Scientist: The target is cytokinin riboside 5'-monophosphate phosphoribohydrolase.

Target sequence: MKRICVFCGSHSGSQAAYSRGAASLGRALSRRNLELVYGGASIGLMGIVADAVIGAGGSAIGIIPQSLVDKEIAHPGLSELRVVGSMHERKANMAKLSDAFIALPGGIGTLEELFEILTFAQLGFHRKPCGLLNIEGYYDRLIDFLDHAVRESFVGEAQVRSLQVDQQADHLLDRFEALLADAGG

Starting binder sequence: SDENDERVEAFKEFFEALMRFALEYLMLEDGELTEEEIEEILEEDLEDFEEYARFMFEMEDEENQ

In silico complex, binder last:
């Protein structure tokens, strides 16, 4: 496990705890010598996780569409910034570079990114670990939804059970390491 | 290819069902989104998802040459 993709948005949300949790994740990645792969922006939780990585001496790779460089204020301090032609190139390159995925609190765009990764795992394209950093219970309703979707037979139980949920970044990363060790990876 | 077209449709079908069900479960009852807004979000998301899936399958094919 070398690179972690983090999904999060251009907003910091309603609670300071979201920003603190994002910073805690960035520091945890750097302590473990894990590279951050993310959307490349300097605003919102994206900027906070990237600043925490860089401030702790870690490495961050940002991937941003040309059309969003100004709107999202591409982060000037990254180890690498990749400018791509489209959102689907952004997401595909983020997924390809990364060994695992973590969603921070976010809106519909974060949910879309998470569900793209889950869809591809469900249908056998990859077996990479996926997790939710459930700061202040932000994802409690999504977890309830996924359990409901399993009960209604829209989603496989094994795929939902494989989604790792924790409120602390270090615990979530420990679960990822355990999953990869069991898979022989 | 015809095989990738079929894969795209299968992946898109699963993604649409999951995303629609989530939007309805999480946002419609709270009044944050209307049914019309959900349909607009899904239409845009499915177009983007199709391009994403094609790109992912093409990258896989190039790696396997």
């Amino acid at each position: 496990m070398k690179r972690i993709c983090v999904f999060c948005g251009s907003h910091s949300g309603s609670q300071a705890a979201y920003s603190r949790g994002a910073a805690s994740l960035g520091r945890a990645l750097s302590r473990r010598n894990l590279e951050l792969v993310y959307g490349g922006a300097s605003i919102g939780l994206m900027g906070i996780v990237a600043d925490a990585v860089i401030g702790a001496g870690g490495s961050a790779i940002g991937i941003i569409p040309q059309s969003l460089v100004d709107k999202e204020i591409a982060h000037p301090g990254l180890s690498e910034l990749r400018v791509v032609g489209s959102m689907h190139e952004r997401k595909a390159n983020m997924a390809k570079l990364s060994d695992a995925f973590i969603a921070l609190p976010g809106g519909i765009g974060t949910l879309e990114e998470l569900f793209e990764i889950l869809t591809f795992a469900q249908l056998g394209f990859h077996r990479k670990p996926c997790g939710l950093l459930n700061i202040e219970g932000y994802y409690d309703r999504l977890i309830d939804f996924l359990d409901h979707a399993v009960r209604e037979s829209f989603v496989g139980e094994a795929q939902v059970r494989s989604l790792q949920v924790d409120q602390q970044a270090d615990h979530l990363l420990d679960r990822f390491e355990a999953l990869l060790a069991d898979a022989g990876g | 290819s015809d095989e990738n077209d079929e894969r795209v449709e299968a992946f898109k079908e699963f993604f649409e069902a999951l995303m629609r069900f989530a939007l309805e479960y999480l946002m419609l009852e709270d009044g944050e989104l209307t049914e019309e807004e959900i349909e607009e979000i899904l239409e845009e998301d499915l177009e983007d998802f199709e391009e994403y899936a094609r790109f992912m399958f093409e990258m896989e094919d190039e790696e396997n040459q």

Every structure and every verdict on binding here comes from computation, and no experiment stands behind either. The first mutant makes two replacements in the binder's second helix, I41E and D48R. How does it compare with the parent?

Colleague: It is predicted to destabilize the complex, so the starting design stays the parent. I41 rests on the target's I108, and E41 hardly reaches it. D48 pairs with the target's K91 but sits near the acidic E112 and E116; R48 gives up K91 and forms a salt bridge with E112 instead. A likely reason is that a charge at 41 suits greasy I108 poorly, though the two replacements can't be separated.

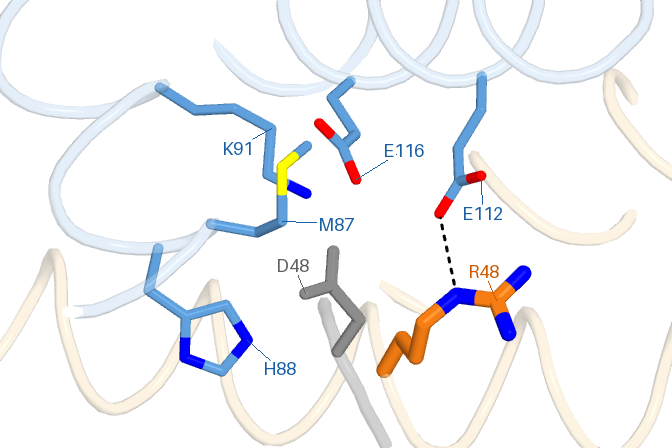
D48R on the binder, near K91, E112 and E116 of the target; the old side chain is gray, the new one orange and the target's residues blue. Each close-up shows one of several predicted models, with close polar atoms joined by dashes; the discussion ignores those that don't recur across predictions.

Scientist: Next, F21W in the first helix together with Y52F in the second. What changes?

Colleague: Practically nothing: the mutant is as likely to bind as the parent, by the model, and the parent is kept. W21 touches the same residues as F21, namely F145, H148, A149 and F154. F52 also keeps all of Y52's neighbors: H88, K91, A92, E116 and F120. Both positions stay aromatic, which probably explains the tie, and the hydroxyl of Y52 seems dispensable.

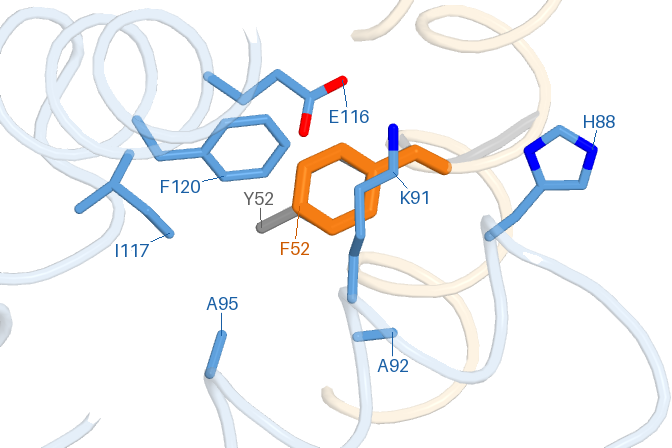
Y52F on the binder, beside H88, K91, A92, E116 and F120 of the target.

Scientist: Now two replacements in the first helix, L18K and Y25Q. L18 lies against the target's F115 and F145, and Y25 lies against F145 and H148. Does the mutant hold up?

Colleague: No, it is far less likely to bind, by the model, and neither replacement is carried forward. The prediction doesn't settle on a reliable placement, so there are no new contacts to read. What is at stake is clear from the parent: L18's greasy contacts, and Y25's ring contacts plus its hydrogen bond to D144. Putting a charge at 18 and a polar chain at 25 probably costs much of that, but the shares can't be divided.

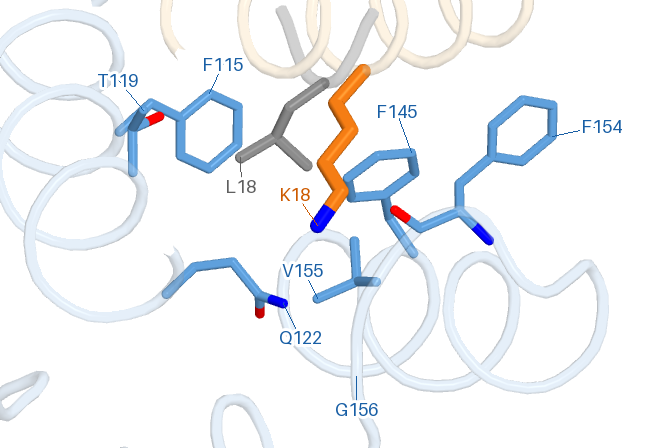
L18K on the binder, laid onto the earlier design's pose, near F115 and F145 of the target.

Scientist: What about F11W, near the start of the first helix, paired with D48K in the second?

Colleague: This mutant is predicted to destabilize the complex severely, and the parent stands. Again the model offers no dependable pose. In the parent, F11 sits among T119, F120, L123 and F125 of the target, while D48 has its salt bridge with K91. K48 would set a positive charge near that lysine, a plausible source of trouble, but the larger ring at 11 could be to blame as well.

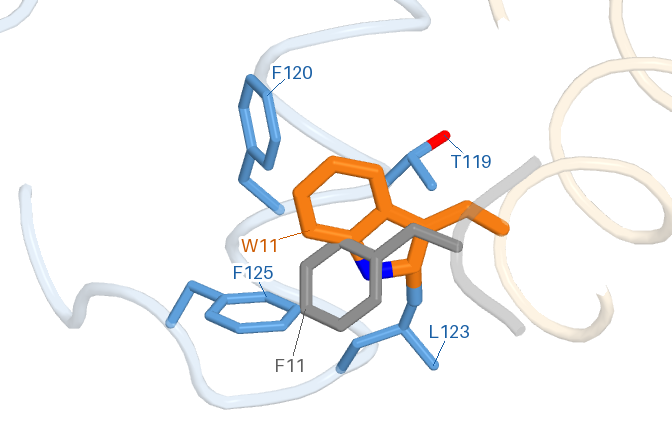
F11W on the binder, near T119, F120, L123 and F125 of the target.

Scientist: A single replacement, then: F15S, in the middle of the first helix. F15 touches the target's F115 and E116.

Colleague: By the model, the mutant is much less likely to bind, and F15 stays. The complex is no longer placed with any confidence. Since this is the only change, the loss belongs to position 15. Serine is small and polar, so it probably can't replace the greasy surface that phenylalanine offers F115.

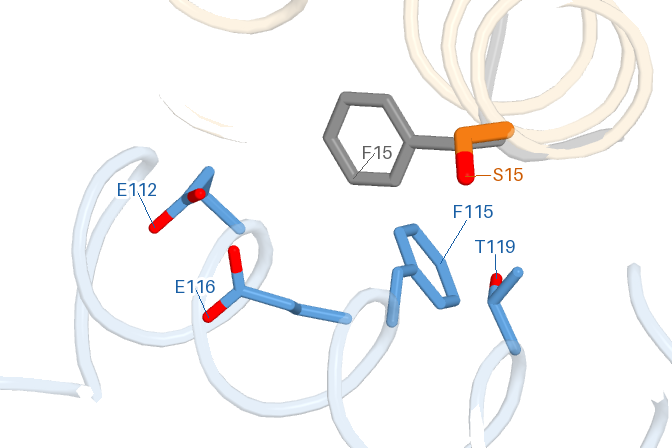
F15S on the binder, near E112, F115, E116 and T119 of the target.

Scientist: One residue earlier, F14Y. F14 faces T119, Q122 and L123 of the target. What does the added hydroxyl do?

Colleague: It is predicted to stabilize the complex, clearly enough that F14Y becomes part of the new parent. Y14 touches the same three residues as F14, and no new hydrogen bond is listed, so the contacts don't explain the gain. Tyrosine does keep the ring while adding some polarity, which may suit a patch that includes T119 and Q122.

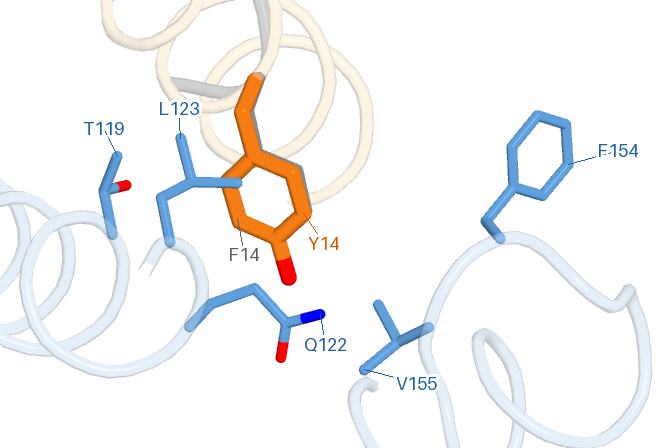
F14Y on the binder, beside T119, Q122 and L123 of the target.

Scientist: With Y14 in place, consider F21A in the first helix plus D45S in the second.

Colleague: This mutant is more likely to bind than the parent, by the model, and both replacements are carried forward. A21 keeps only F145 and lets go of H148, A149 and F154. At 45, an aspartate close to the target's acidic E112 gives way to a serine that hydrogen-bonds with it. Relief from that like charge is a reasonable explanation, but the pair was never split, so F21A may contribute too.

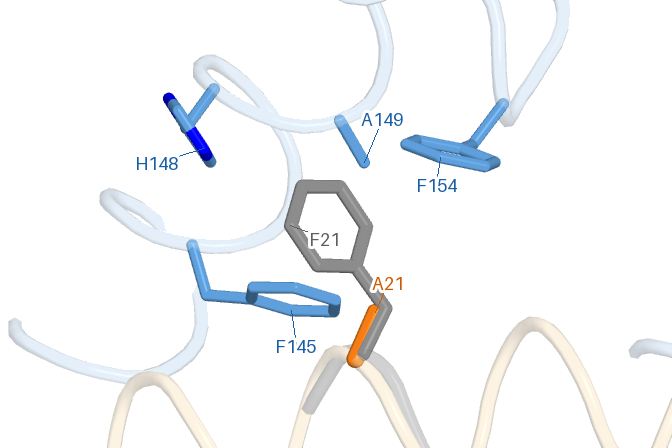
F21A on the binder, near F145, H148, A149 and F154 of the target.

Scientist: The parent now has Y14, A21 and S45. Take F11L, on its own this time.

Colleague: It makes no real difference to predicted binding, and F11 is retained. L11 still reaches T119, F120, L123 and F125. Elsewhere, the binder's R7 picks up F125, while M56 loses A95, F120 and F125. Leucine is also greasy, which probably lets it fill the same role.

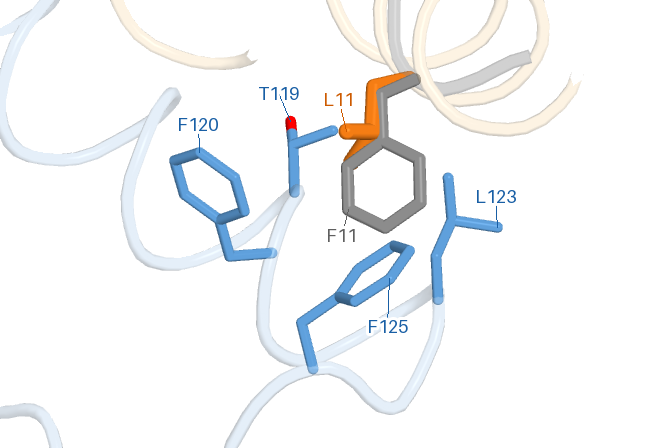
F11L on the binder, among T119, F120, L123 and F125 of the target.

Scientist: Toward the end of the second helix, E60Y. E60 lies against the target's F125.

Colleague: The mutant is predicted to destabilize the complex, and E60 stays. Y60 still lies against F125, so an aromatic neighbor brings no predicted benefit here. The one listed loss is distant, between the binder's F49 and T119. That is thin evidence, and the contacts don't really account for the result.

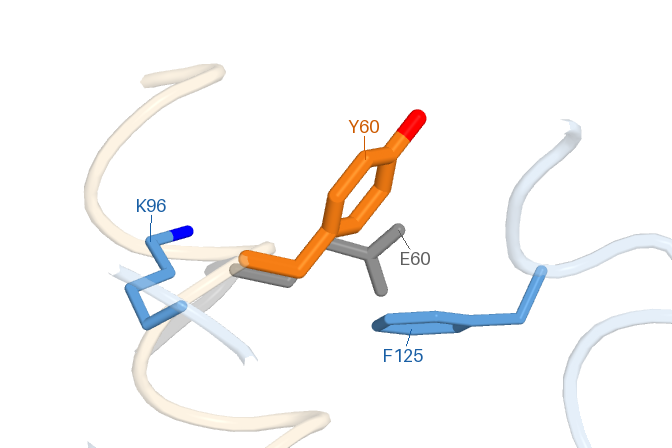
E60Y on the binder, near K96 and F125 of the target.

Scientist: F11L again, now joined by F57V in the second helix?

Colleague: The model calls it level with the parent, which remains unchanged. L11 keeps all four of F11's neighbors, and V57 keeps F57's single contact, F125. R7 again gains F125; A53 loses F120, and M56 loses A95 and F125. Both new side chains are still greasy, which may be why the smaller sizes are tolerated.

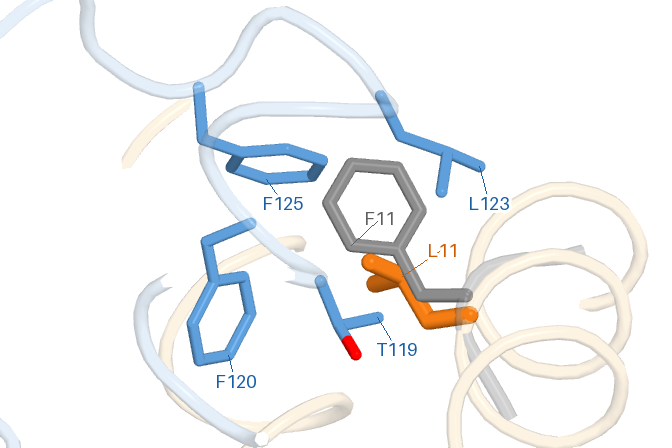
F11L on the binder, in the mutant that also has F57V, near T119, F120, L123 and F125 of the target.

Scientist: Back to position 52 in the second helix, with Y52Q.

Colleague: That one is less likely to bind, by the model, and Y52 is kept. Q52 holds on to H88 and K91 but loses A92, E116 and F120, and M56 also drops A95. Phenylalanine at this position, tried alongside F21W, kept every contact and matched its parent. The ring therefore seems to matter more than the polar group.

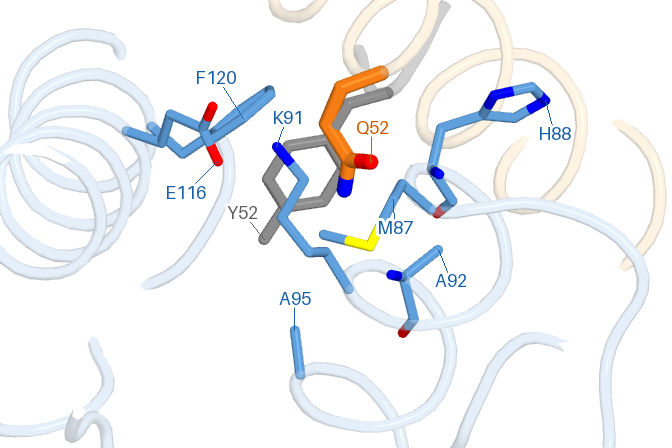
Y52Q on the binder, near H88, K91, A92, E116 and F120 of the target.

Scientist: And F57V without any companion?

Colleague: Predicted binding holds steady, and the parent keeps F57. V57 only grazes F125, the one target residue that F57 touches. The shorter side chain reaches less, yet the model charges nothing for it, so this contact probably carries little weight.

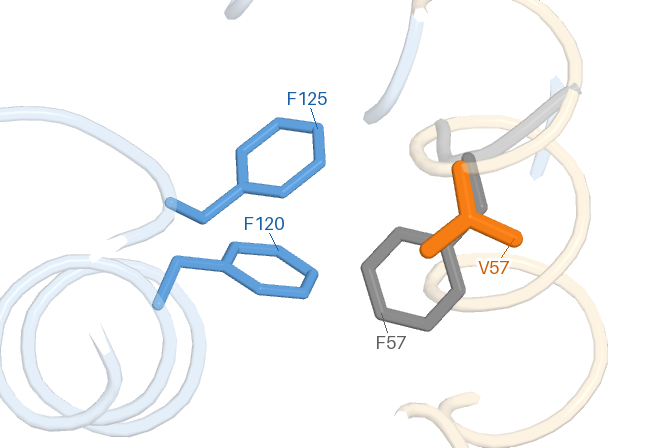
F57V on the binder, near F120 and F125 of the target.

Scientist: E37Q removes a negative charge near the start of the second helix. Does that register?

Colleague: Not noticeably: the mutant is about as likely to bind as the parent, by the model, and E37 stays. Neither E37 nor Q37 has a steady contact with the target. M56 loses A95, but the ranking doesn't move. Distance from the interface is the likely reason.

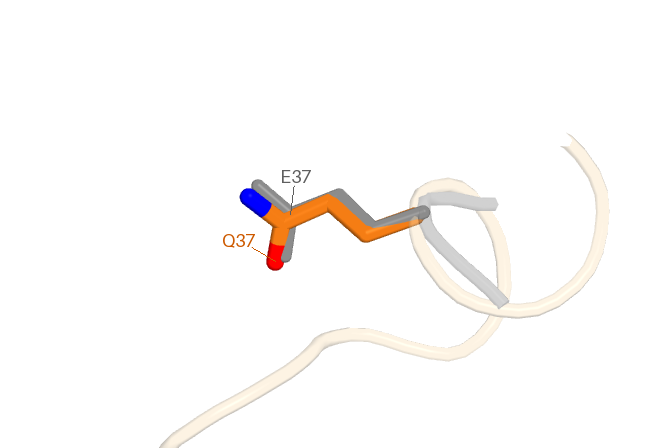
E37Q on the binder, with no target residue close enough to be drawn.

Scientist: F55Q, also in the second helix, where F55 touches H88, E89 and A92 of the target?

Colleague: The complex is predicted to be neither stabilized nor destabilized, and F55 is retained. Q55 gives up H88 but keeps E89 and A92. Glutamine is polar yet still long, which may be enough at this spot. The contrast with Y52Q suggests that an aromatic ring counts for less at 55 than at 52.

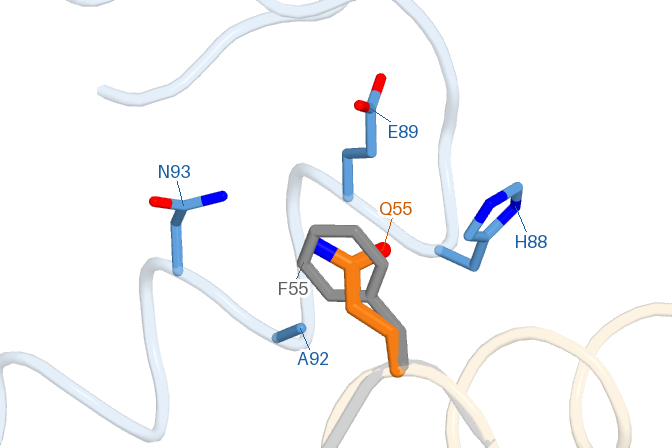
F55Q on the binder, near H88, E89 and A92 of the target.

Scientist: A22G in the first helix, combined with E60Y.

Colleague: This mutant is predicted to destabilize the complex, so neither replacement is adopted. A22 lies against F115 and F145; G22 scarcely meets F115. Y60 keeps F125. Nearby, L18 loses F145 and M19 loses L111 and F115, while Y14 and L18 gain Q159 and F15 gains E112. E60Y is already unfavorable alone, so the added cost of A22G, if any, stays unknown.

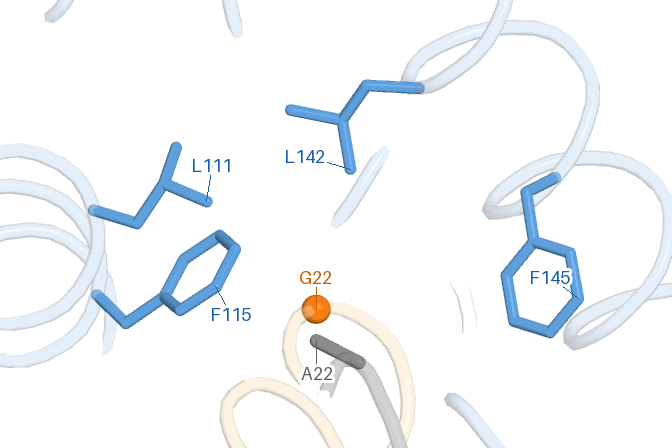
A22G on the binder, near L111, F115, L142 and F145 of the target.

Scientist: How about R7K in the first helix with M56L in the second?

Colleague: It is less likely to bind than the parent, by the model, and R7 and M56 both remain. R7 has only a marginal contact with F125, and K7 has none. L56 keeps A92, F120 and F125 but loses A95, and F49 loses T119. The shape of the side chain at 56 may matter, but these modest shifts don't settle which replacement is responsible.

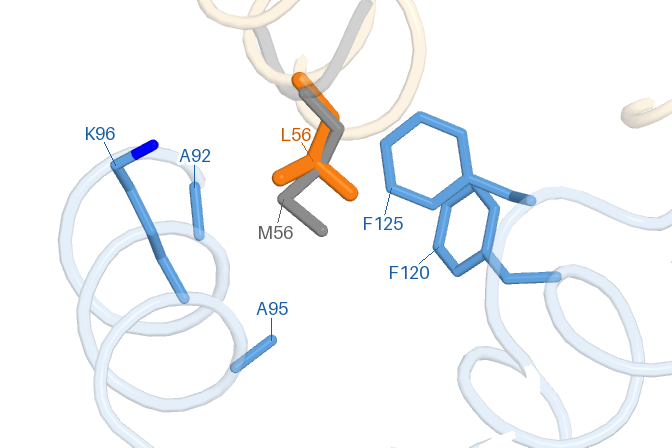
M56L on the binder, near A92, A95, F120 and F125 of the target.

Scientist: A small one: A53G, in the second helix, facing the target's F120.

Colleague: Small, but it is predicted to destabilize the complex, and A53 stays. G53 barely meets F120. Glycine has no side chain to offer that ring, and it also tends to loosen a helix; either could plausibly explain the loss.

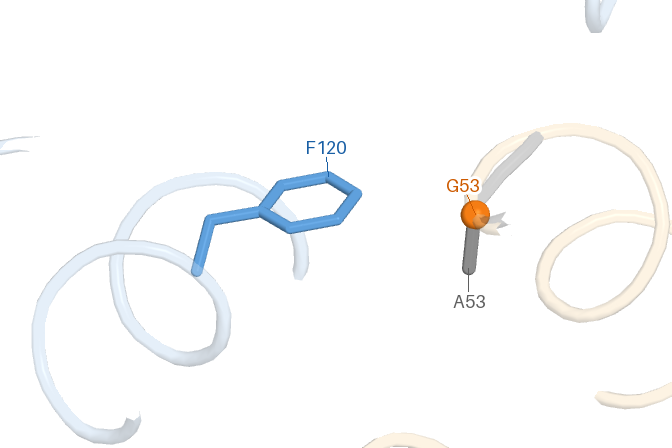
A53G on the binder, facing F120 of the target.

Scientist: Then Y14K with L26W, both in the first helix.

Colleague: The mutant is less likely to bind, by the model, and the parent is unchanged. K14 keeps L123, loses T119 and Q122, and gains Q159, including a hydrogen bond from its backbone. W26 leaves R141 and L142, losing L26's backbone hydrogen bond to R141, and moves to G107, I108 and L111. L18 and A21 both lose F145. Trading an aromatic ring for a charge at 14 may hurt, but the bulk at 26 is an equally good suspect.

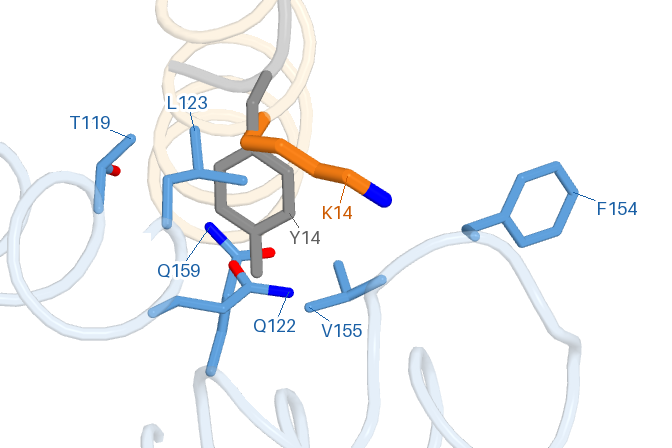
Y14K on the binder, near T119, Q122, L123 and Q159 of the target.

Scientist: So which design comes out on top?

Colleague: The parent carrying F14Y, F21A and D45S. By the model it is far more likely to bind than the starting design.

Final binder sequence: SDENDERVEAFKEYFEALMRAALEYLMLEDGELTEEEIEEILEESLEDFEEYARFMFEMEDEENQ

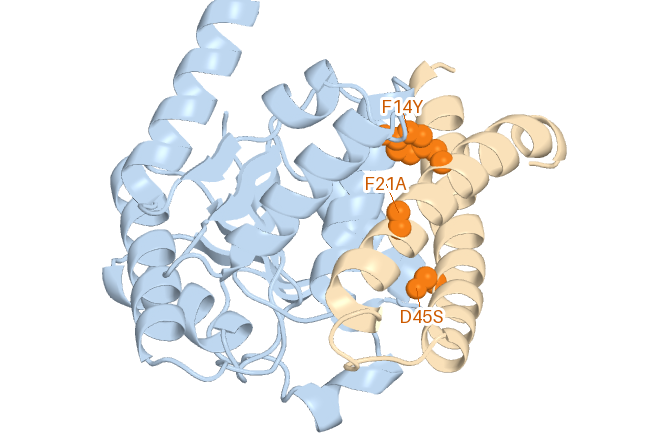
The whole final complex, with the target in pale blue, the binder in pale orange and the side chains that differ from the start as orange spheres.

Scientist: What, then, does this target want from a binder?

Colleague: The predictions favor two helices with a greasy face against the target's F115, F120, L123, F125 and F145. On the first helix, F15 is the clearest requirement, since serine there is ruinous by itself. Position 11 accepts phenylalanine or leucine, and 14 does best with tyrosine. L18 and Y25 look important, but they were only changed together. Position 21 needs no large ring in the final setting.

On the second helix, the predictions favor an aromatic residue at 52 and alanine rather than glycine at 53. Positions 55 and 57 are more forgiving, and E60 is better left alone than made tyrosine.

Charge deserves care. The target offers K91 and K96 to acidic side chains, and D48 and E63 pair with them. Near E112, an uncharged serine at 45 appears in the better design, though its share of that gain is unproven. The things to avoid are small polar replacements in the greasy center and, more tentatively, charges facing I108 or F115.